Design review: an antibody Fv against the cupin domain-containing protein of Nocardia puris

The target is a cupin domain-containing protein from Nocardia puris, and the binder is an antibody Fv made of a heavy and a light variable domain, each numbered sequentially from its own first residue.

Target sequence: MAAPRRGSAHVCAWRLTVAPGREPDAPHVLDRDEIFMVVAGRLDVCGRVLEAGESAVIPAGEPIAVGNPGDEPAVAHVVIAAGFEATMADGSTMSPPWAR

Starting antibody, heavy and light domains: VH: DVQLQESGPSLVKPSQTLSLTCSVTGDLVSRRVWSWIRKFPGNRLEYMGYVLRRGITVYNPSLKSRISITRDTSKNQYYLDLNSVTTEDTATYYCANFANGYWGQGTLVTVSA VL: DIVLTQSPATLSVTPGNSVSLSCRASQSVGNYLHWYQQKSHESPRLLIKYVNELMSGIPSRFSGSGSGTDFTLSINSVETEDFGMYFCQQVWTLPVTFGGGTKLEIK

Predicted starting complex, target first:
Amino acid sequence: MAAPRRGSAHVCAWRLTVAPGREPDAPHVLDRDEIFMVVAGRLDVCGRVLEAGESAVIPAGEPIAVGNPGDEPAVAHVVIAAGFEATMADGSTMSPPWAR
Amino acid sequence: DVQLQESGPSLVKPSQTLSLTCSVTGDLVSRRVWSWIRKFPGNRLEYMGYVLRRGITVYNPSLKSRISITRDTSKNQYYLDLNSVTTEDTATYYCANFANGYWGQGTLVTVSA
Amino acid sequence: DIVLTQSPATLSVTPGNSVSLSCRASQSVGNYLHWYQQKSHESPRLLIKYVNELMSGIPSRFSGSGSGTDFTLSINSVETEDFGMYFCQQVWTLPVTFGGGTKLEIK
């Protein structure tokens, strides 16, 4: 994992694992572009299904929801600028502590 | 004691741009997520869009081609521009912060020739 | 878009009696449902967040219940100040959407 508290002042990166059959959670909006790079399984990013070896960029301001329509774990590397904020549909915001 | 106040024209002609201002007191416009909502005749409410704390905008897809929400942190205001209006855009327009339940008093805008 | 259907459209009640207002979503919204009151010539007022979390300053005669697709706003012992429009709002996904409203009026 890369983050400001782990020696990366400008970028967060982590490994995301999504259990088989997981339905997407409530969508959120980020104030930075988010990159998904799938390394195993199938990942549903905003209704677009990515296979292993595929990548997608979700632009800042676009809703994000992640799920797994497959029967195997989905694994992706995720990258976003450090200090990002997430906004829920009700306008509430959060900034994950680990991303700072 | 946050207060929101809409201002702008009450009458706009078809095909023109509807432009409204929301003046915010009691908080900084840069500190919260602010939205525009409208209420049509017949009591139907429609979320139009909001502006995030860093200025990113998120619009209702039904309006995305016609709507612009901007802000001026020095005046502590944020704005609505709705292009190419028709009589179907006649509504009471509210500025609001959903998360904390702050709403302006609303302003009726009539679109008529 | 998630459609919220409120029923009845109009509910006539004698003050002192209790009422229940229904909101049904076209798909599950979990517990991401709010309730608003709007009286004549006033702005909407947020009554309840997340199904059952009563906002500060709202009388305890208001309560909410439900989950998923079926939600209820209950008003025990309706007072004359409670007459007006009531809207449900889903905040599960964008765009956020509102129900068509229930008008609560004096019988």
């Amino acid at each position: 994992m890369a983050a400001p508290r782990r020696g990366s002042a400008h970028v967060c990166a982590w490994r995301l694992t999504v259990a088989p059959g997981r339905e997407p959670d409530a969508p959120h909006v980020l104030d930075r572009d988010e990159i998904f790079m799938v390394v195993a399984g199938r990942l549903d990013v905003c209704g677009r299904v990515l296979e292993a070896g595929e990548s997608a960029v979700i632009p800042a301001g676009e809703p994000i929801a992640v799920g797994n329509p497959g029967d195997e774990p989905a694994v992706a590397h995720v990258v976003i600028a450090a200090g990002f904020e997430a906004t829920m549909a009700d306008g509430s915001t959060m900034s994950p502590p680990w991303a700072r | 004691d946050v207060q929101l106040q809409e201002s702008g024209p009450s009458l706009v002609k078809p095909s023109q741009t509807l432009s409204l201002t929301c003046s915010v007191t009691g908080d900084l416009v840069s500190r919260r997520v602010w939205s525009w909502i409208r209420k049509f005749p017949g009591n139907r409410l429609e979320y139009m869009g909001y502006v995030l704390r860093r200025g990113i905008t998120v619009y209702n897809p039904s309006l995305k081609s016609r709507i612009s929400i901007t802000r001026d942190t020095s005046k502590n205001q944020y704005y609505l521009d709705l292009n190419s209006v028709t009589t179907e855009d006649t509504a009471t327009y509210y500025c609001a912060n959903f998360a904390n339940g702050y709403w302006g008093q609303g302003t009726l805008v009539t679109v008529s020739a | 878009d998630i459609v919220l259907t409120q029923s009845p459209a109009t509910l006539s009640v004698t003050p002192g009696n209790s009422v229940s207002l229904s909101c049904r979503a076209s798909q599950s919204v979990g517990n991401y449902l709010h309730w608003y009151q709007q009286k004549s010539h006033e702005s909407p007022r947020l009554l309840i967040k997340y199904v059952n979390e009563l906002m500060s300053g709202i009388p305890s005669r208001f309560s909410g219940s439900g989950s998923g697709t079926d939600f209820t706003l209950s008003i025990n012992s309706v007072e004359t100040e409670d007459f007006g429009m009531y809207f449900c709002q889903q905040v599960w996904t964008l765009p956020v959407t509102f129900g068509g409203g229930t008008k609560l009026e004096i019988k």

The structures, contacts and binding outcomes described here are all computed, and none has been measured in an experiment.

The first design makes one change to the starting antibody, A99P in the third heavy-chain loop, CDR-H3. In the starting antibody, heavy Ala99 meets the target through its backbone, which hydrogen-bonds to the backbone of target Asp90. The design comes out ahead in the prediction and becomes the reference. Pro99 now rests its side chain against target Asp90, Gly91 and Ser92, and the neighboring heavy Phe98 also reaches Asp90. The backbone hydrogen bond is no longer seen. The likely reason for the gain is that proline offers more nonpolar surface than alanine's single methyl group.

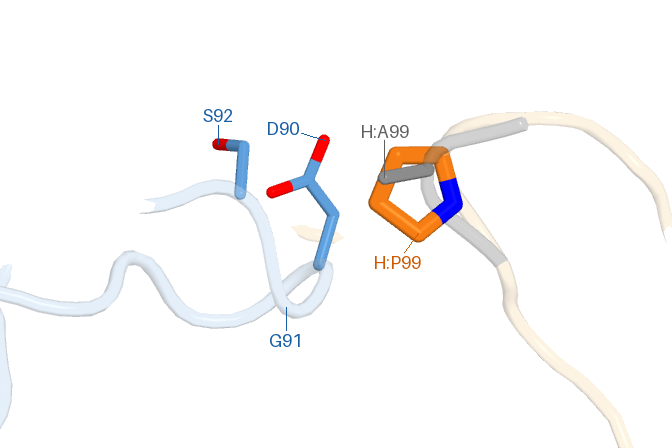
Heavy A99P, with the old side chain in gray, the new one in orange, and target residues Asp90, Gly91 and Ser92 in blue. The close-ups each come from a single predicted structure, whose polar contacts are dashed; the text counts only contacts that most of the models share.

The second design changes the light chain at W92Y, in CDR-L3. Light Trp92 lies against target Asp25 and Ala26. Predicted affinity is essentially unchanged, so the reference stays as it was, with Trp92 in place. Tyr92 keeps the contact with Ala26 but gives up the one with Asp25. Both side chains are large and aromatic, which probably explains why one can stand in for the other.

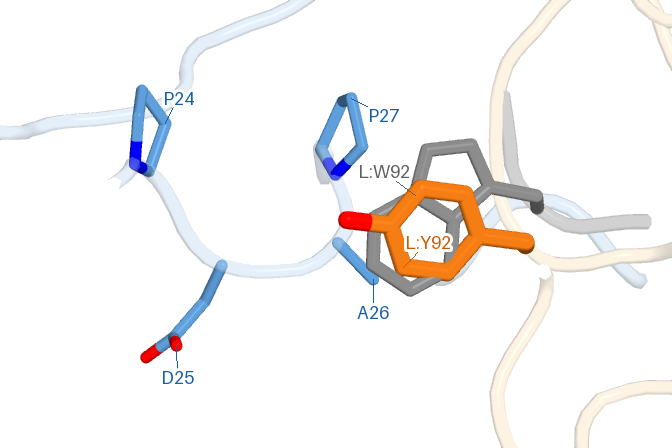
Light W92Y beside target residues Pro24, Asp25, Ala26 and Pro27.

The third design makes three light-chain changes together: Y32K in CDR-L1, and L94Y and V96I in CDR-L3. In the reference, light Tyr32 touches target Ala26, light Leu94 sits against Pro63 and Ala89, and light Val96 also meets Ala89. The design is predicted to bind better, and all three changes carry forward. Lys32 forms a salt bridge with target Asp90. Tyr94 covers a broad patch made of Pro27, His28, Val29, Pro63, Met88 and Ala89, and hydrogen-bonds to the backbone of Thr87 and Met88. Ile96 stays on Ala89. On the heavy chain, Lys64 gains a salt bridge with target Glu62, while Val33 loses Gly91 and Tyr50 loses its contacts with Thr87 and Met88. The new charge pairing and the wider aromatic contact are plausible sources of the gain, but the three changes cannot be ranked from this design.

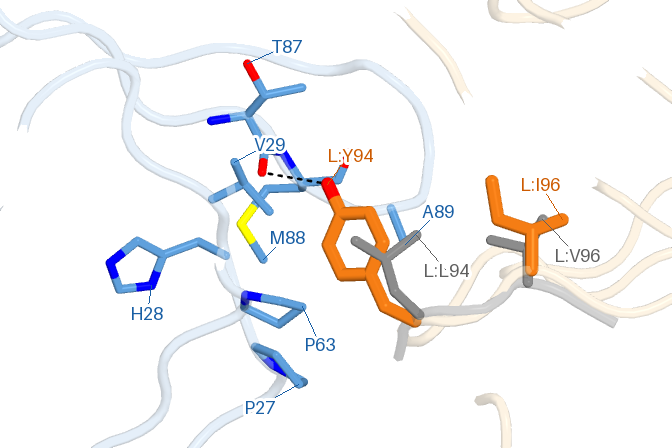
Light L94Y and V96I with target residues Pro27, His28, Val29, Pro63, Thr87, Met88 and Ala89.

The fourth design combines heavy P99I with light V91Y and Y94H, all in the third loops of their chains. In the reference, heavy Pro99 is now only loosely near target Asp90. Light Val91 touches Asp90 and shares a backbone-to-backbone hydrogen bond with it, and light Tyr94 holds the broad patch just described. This design falls far behind in the prediction, and the reference stands. The model gives no dependable placement for the new side chains, so their contacts cannot be compared with the old ones. Histidine has less surface than tyrosine to cover the patch, which may contribute, but the three changes are not separated.

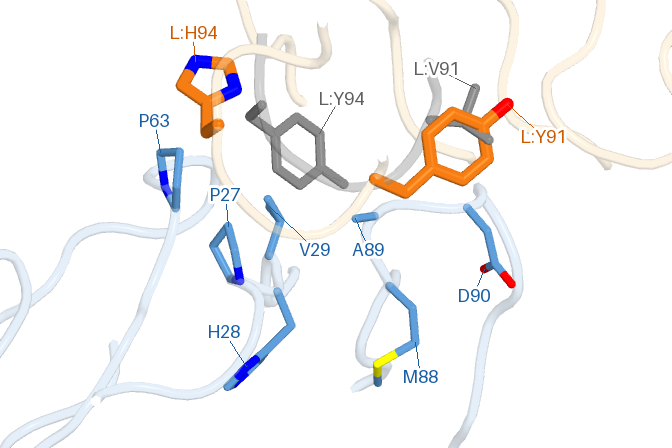
Light Y94H and V91Y with target residues Pro27, His28, Val29, Pro63, Met88, Ala89 and Asp90.

The fifth design changes the heavy chain at L52F and R53N in CDR-H2 and F98V in CDR-H3. Heavy Leu52 touches target Thr87, heavy Arg53 forms a salt bridge with Glu85, and heavy Phe98 lies on Asp90 and Gly91. The design is predicted to bind worse and is set aside. Phe52 keeps Thr87 and adds Asp31. Asn53 turns to Asp31, with a hydrogen bond, and leaves Glu85 unpaired. Val98 holds no lasting contact. Further off, heavy Arg54 loses its hydrogen bond to the backbone of Gly83, and heavy Lys64 loses its salt bridge with Glu62. Losing charge pairs with an acidic target surface probably hurts, though the share owed to each change is unknown.

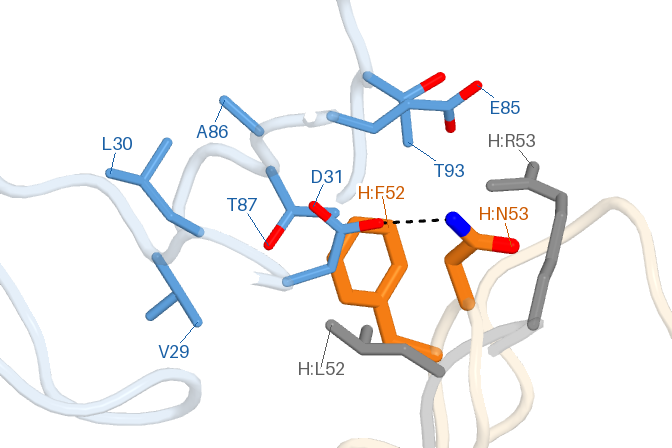
Heavy L52F and R53N with target residues Val29, Leu30, Asp31, Glu85, Ala86, Thr87 and Thr93.

The sixth design brings together heavy I56V and V58T, both in CDR-H2, and light W92Y. Heavy Ile56 touches target Asp31 and Ala60, heavy Val58 touches Val29 and Gly61, and light Trp92 touches Ala26. The design comes out ahead in the prediction, so all three changes join the reference. Val56 and Tyr92 keep the contacts of the residues they replace. Thr58 is the one that differs: it hydrogen-bonds to the backbone of Gly61. That added polar contact is a reasonable explanation, and light W92Y made no real difference when tried alone in an earlier background, but the two heavy-chain changes remain entangled.

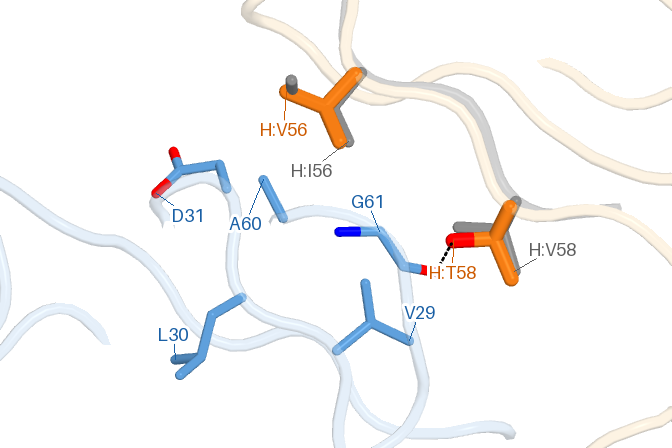
Heavy I56V and V58T with target residues Val29, Leu30, Asp31, Ala60 and Gly61.

The seventh design makes a single change, heavy T58I. Heavy Thr58 holds the hydrogen bond to the backbone of target Gly61. Predicted affinity falls, and Thr58 is retained. Ile58 lies against Val29 and Gly61 but has no polar group with which to make that hydrogen bond, and light Ile96 also loses its contact with Ala89. Here the change stands alone, so the result suggests that polarity is worth more than extra greasy surface at this position.

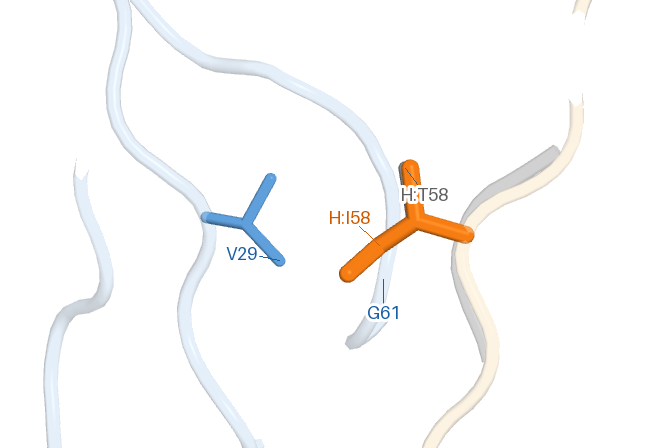
Heavy T58I with target residues Val29 and Gly61.

The eighth design joins heavy R54Y in CDR-H2 with light T93L and Y94W in CDR-L3. Heavy Arg54 forms a salt bridge with target Asp31 and hydrogen-bonds to the backbone of Gly83, despite sitting close to the similarly charged Arg32. Light Thr93 touches Pro27, and light Tyr94 covers its wide patch. The design is predicted to bind far worse, and the reference does not move. The new side chains have no reliable modelled position. Tyrosine has no positive charge to pair with Asp31, which is a likely part of the loss, but the light-chain changes could also matter.

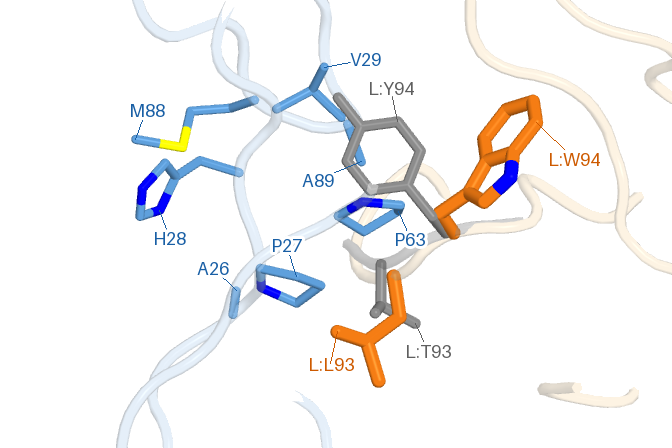
Light Y94W and T93L, laid onto the earlier design's pose, with target residues Ala26, Pro27, His28, Val29, Pro63, Met88 and Ala89.

The ninth design changes three heavy-chain residues: L52Q and R54K in CDR-H2, and P99W in CDR-H3. Leu52 touches target Thr87, Arg54 bonds with Asp31 and Gly83 as before, and Pro99 now rests on Gly91. Predicted affinity drops sharply, and none of the changes is kept. Gln52 hydrogen-bonds to Thr87, and Trp99 reaches Asp90, Gly91 and Ser92. Lys54 keeps the hydrogen bond to the backbone of Gly83 and the closeness to Arg32, but not the salt bridge with Asp31. That missing charge pair may be an important part of the loss, although the three changes came together. Trp99's additional contacts do not make up the difference.

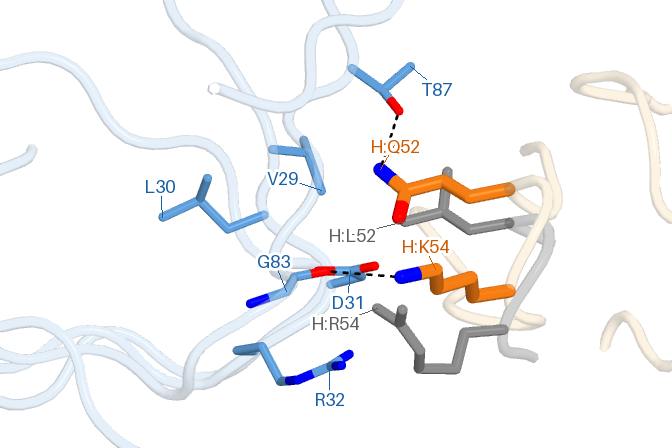
Heavy R54K and L52Q with target residues Val29, Leu30, Asp31, Arg32, Gly83 and Thr87.

The tenth design makes one light-chain change, K32R in CDR-L1. Light Lys32 touches target Asp90 and forms a salt bridge with it. The prediction shows no meaningful difference, and the reference keeps lysine. Arg32 maintains the salt bridge, though with less side-chain contact otherwise. Both residues are positively charged, which probably accounts for the even result.

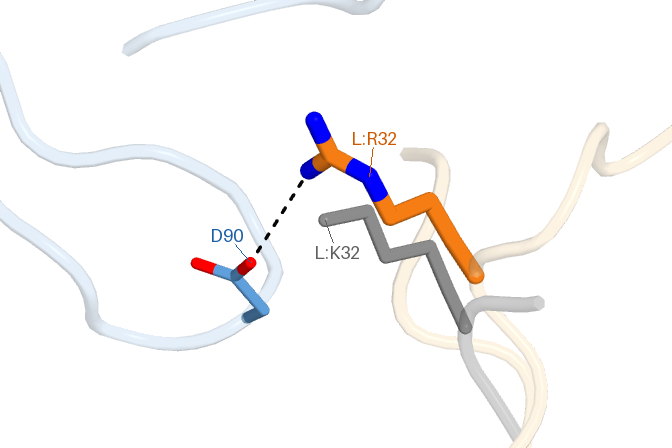
Light K32R with target residue Asp90.

The eleventh design combines heavy V56Y and T58N in CDR-H2 with light Y50K in CDR-L2. Heavy Val56 touches target Asp31 and Ala60, heavy Thr58 hydrogen-bonds to the backbone of Gly61, and light Tyr50 both touches Asp90 and hydrogen-bonds to it. The design comes out far behind in the prediction, and the reference holds. None of the three new side chains can be placed with confidence. Tyrosine is much larger than the valine or isoleucine accepted at heavy position 56, so crowding is possible, but the blame cannot be divided.

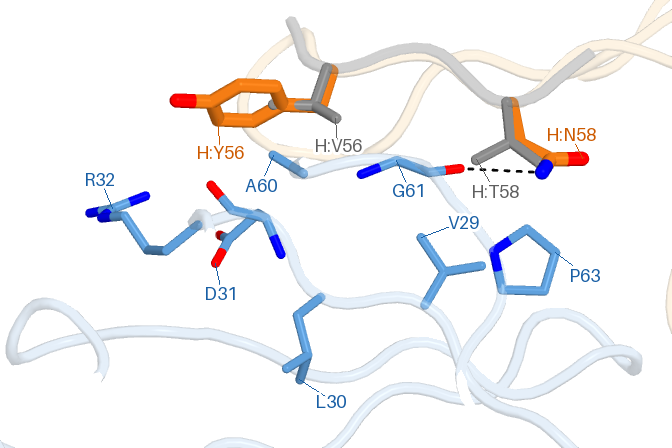
Heavy V56Y and T58N with target residues Val29, Leu30, Asp31, Arg32, Ala60, Gly61 and Pro63.

The twelfth design isolates one heavy-chain change, R54N. Arg54 still has its salt bridge with target Asp31 and its hydrogen bond to the backbone of Gly83. The design is predicted to bind far worse, and arginine remains. The model cannot settle where Asn54 goes. Asparagine is shorter and uncharged, so it cannot replace the salt bridge, and this time no other change shares the responsibility.

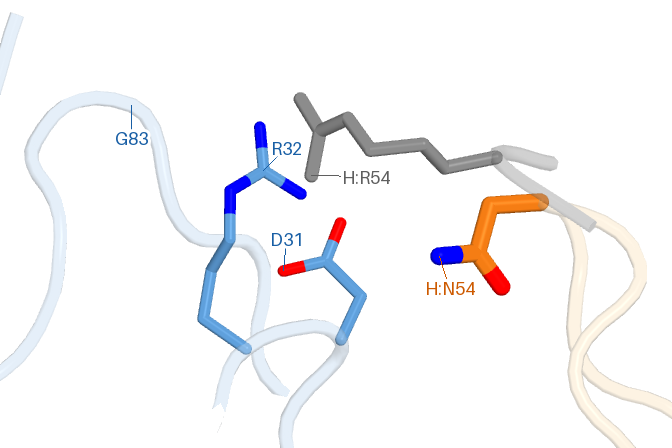
Heavy R54N with target residues Asp31, Arg32 and Gly83.

The thirteenth design changes heavy T57A, also in CDR-H2. Heavy Thr57 sits at the margin of the interface, with only a glancing approach to target Gly61. The design comes out ahead in the prediction and becomes the reference. Ala57 is just as peripheral as the threonine was. The visible differences lie elsewhere: heavy Tyr50 now touches Ala89, and heavy Arg53 adds a hydrogen bond to Thr93. Nothing at position 57 itself explains the gain, and how the change would lead to those distant contacts is unclear.

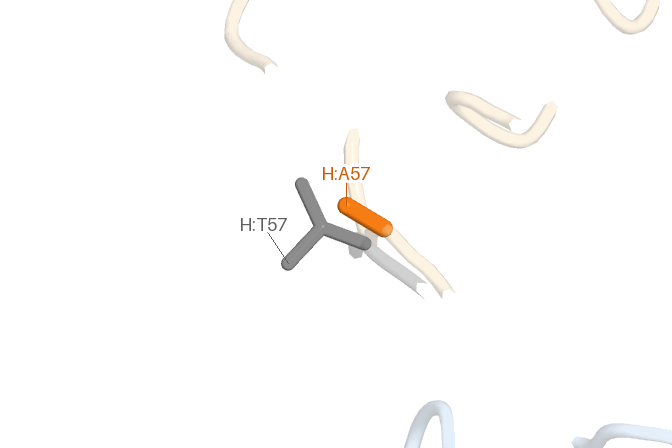
Heavy T57A, where no target residue is close enough to be drawn.

The fourteenth design makes one light-chain change, Y94N. Light Tyr94 holds its patch from Pro27 to Ala89 on the target, along with hydrogen bonds to the backbone of Thr87 and Met88. Predicted affinity falls by a large margin, and tyrosine stays. Asn94 touches only Pro63. On the heavy chain, Val33 loses Thr87 and Tyr50 loses Ala89. Asparagine is small and has no aromatic ring, so it probably cannot cover the surface that tyrosine does.

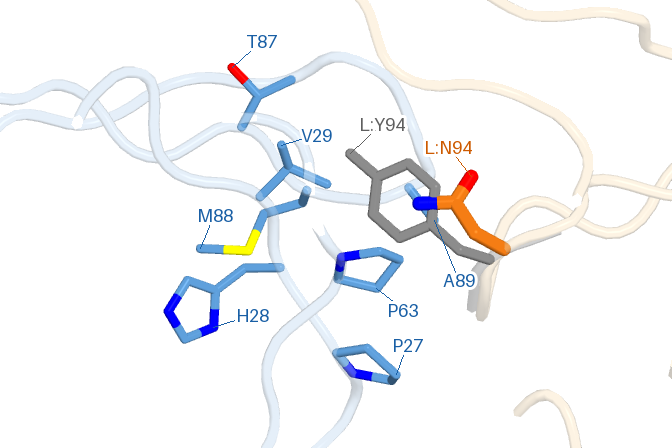
Light Y94N with target residues Pro27, His28, Val29, Pro63, Thr87, Met88 and Ala89.

The fifteenth design combines heavy R53N with light Y50F and Y92K. Heavy Arg53 has a salt bridge with target Glu85 and a hydrogen bond to Thr93, light Tyr50 hydrogen-bonds to Asp90, and light Tyr92 touches Ala26. The design is predicted to bind much worse and is not adopted. Again the new side chains have no trustworthy placement. Asparagine lacks the charge to pair with Glu85, and phenylalanine lacks the hydroxyl that tyrosine has for hydrogen bonding. Either loss could matter, and the prediction does not say which does.

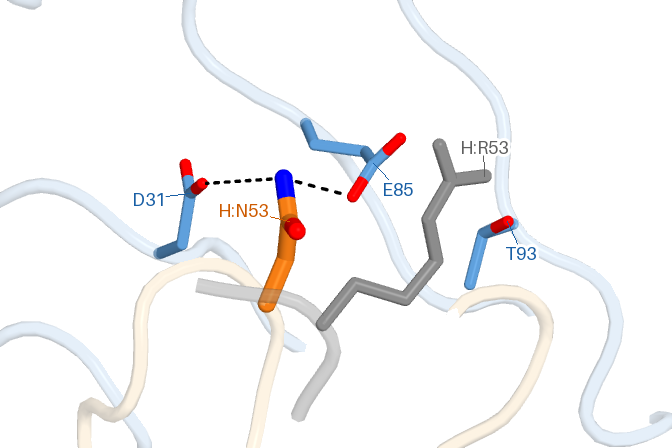
Heavy R53N with target residues Asp31, Glu85 and Thr93.

The best design overall is therefore the one that introduced heavy T57A. It carries heavy I56V, T57A, V58T and A99P, and light Y32K, W92Y, L94Y and V96I, and it is predicted to bind far better than the starting antibody.

Final antibody, heavy and light domains: VH: DVQLQESGPSLVKPSQTLSLTCSVTGDLVSRRVWSWIRKFPGNRLEYMGYVLRRGVATYNPSLKSRISITRDTSKNQYYLDLNSVTTEDTATYYCANFPNGYWGQGTLVTVSA VL: DIVLTQSPATLSVTPGNSVSLSCRASQSVGNKLHWYQQKSHESPRLLIKYVNELMSGIPSRFSGSGSGTDFTLSINSVETEDFGMYFCQQVYTYPITFGGGTKLEIK

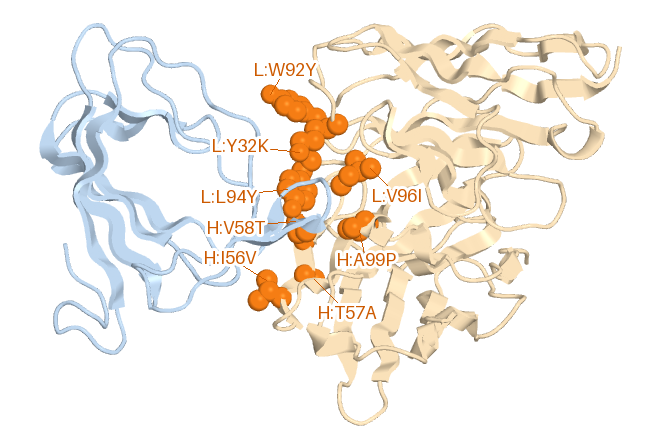
The whole final complex, with the target in pale blue, the antibody in pale orange, and the side chains that differ from the start shown as orange spheres.

Taken together, the predictions favor a binder that answers this target's acidic residues with positive charge and covers its nonpolar patch with an aromatic side chain. Heavy Arg54, facing Asp31, is the clearest charged position: asparagine alone is very costly there, and the designs with tyrosine or lysine also fall far behind, though with other changes present. Heavy Arg53, facing Glu85, looks worth keeping, since both designs with asparagine do worse, again in company. Light position 32 wants a positive charge near Asp90, and lysine and arginine serve about equally.

Light position 94 favors tyrosine. Asparagine alone loses heavily, and histidine and tryptophan appear only in designs that fail badly in the prediction, so neither is a safe substitute. Light position 92 accepts tryptophan or tyrosine, while lysine is untested on its own. Light Tyr50, with its hydrogen bond to Asp90, is best left alone, because lysine and phenylalanine both appear in much weaker predicted designs.

On the heavy chain, position 58 favors threonine, which can hydrogen-bond to the backbone of Gly61, over isoleucine. Position 56 suits a modest nonpolar residue such as valine or isoleucine, and tyrosine is a doubtful choice. Position 99 favors proline over alanine, while isoleucine and tryptophan come only with large predicted losses in mixed designs. Alanine at position 57 helps for reasons the contacts do not show. What to avoid, above all, is giving up the charge at heavy 54 or the tyrosine at light 94, the two losses that single changes show most plainly.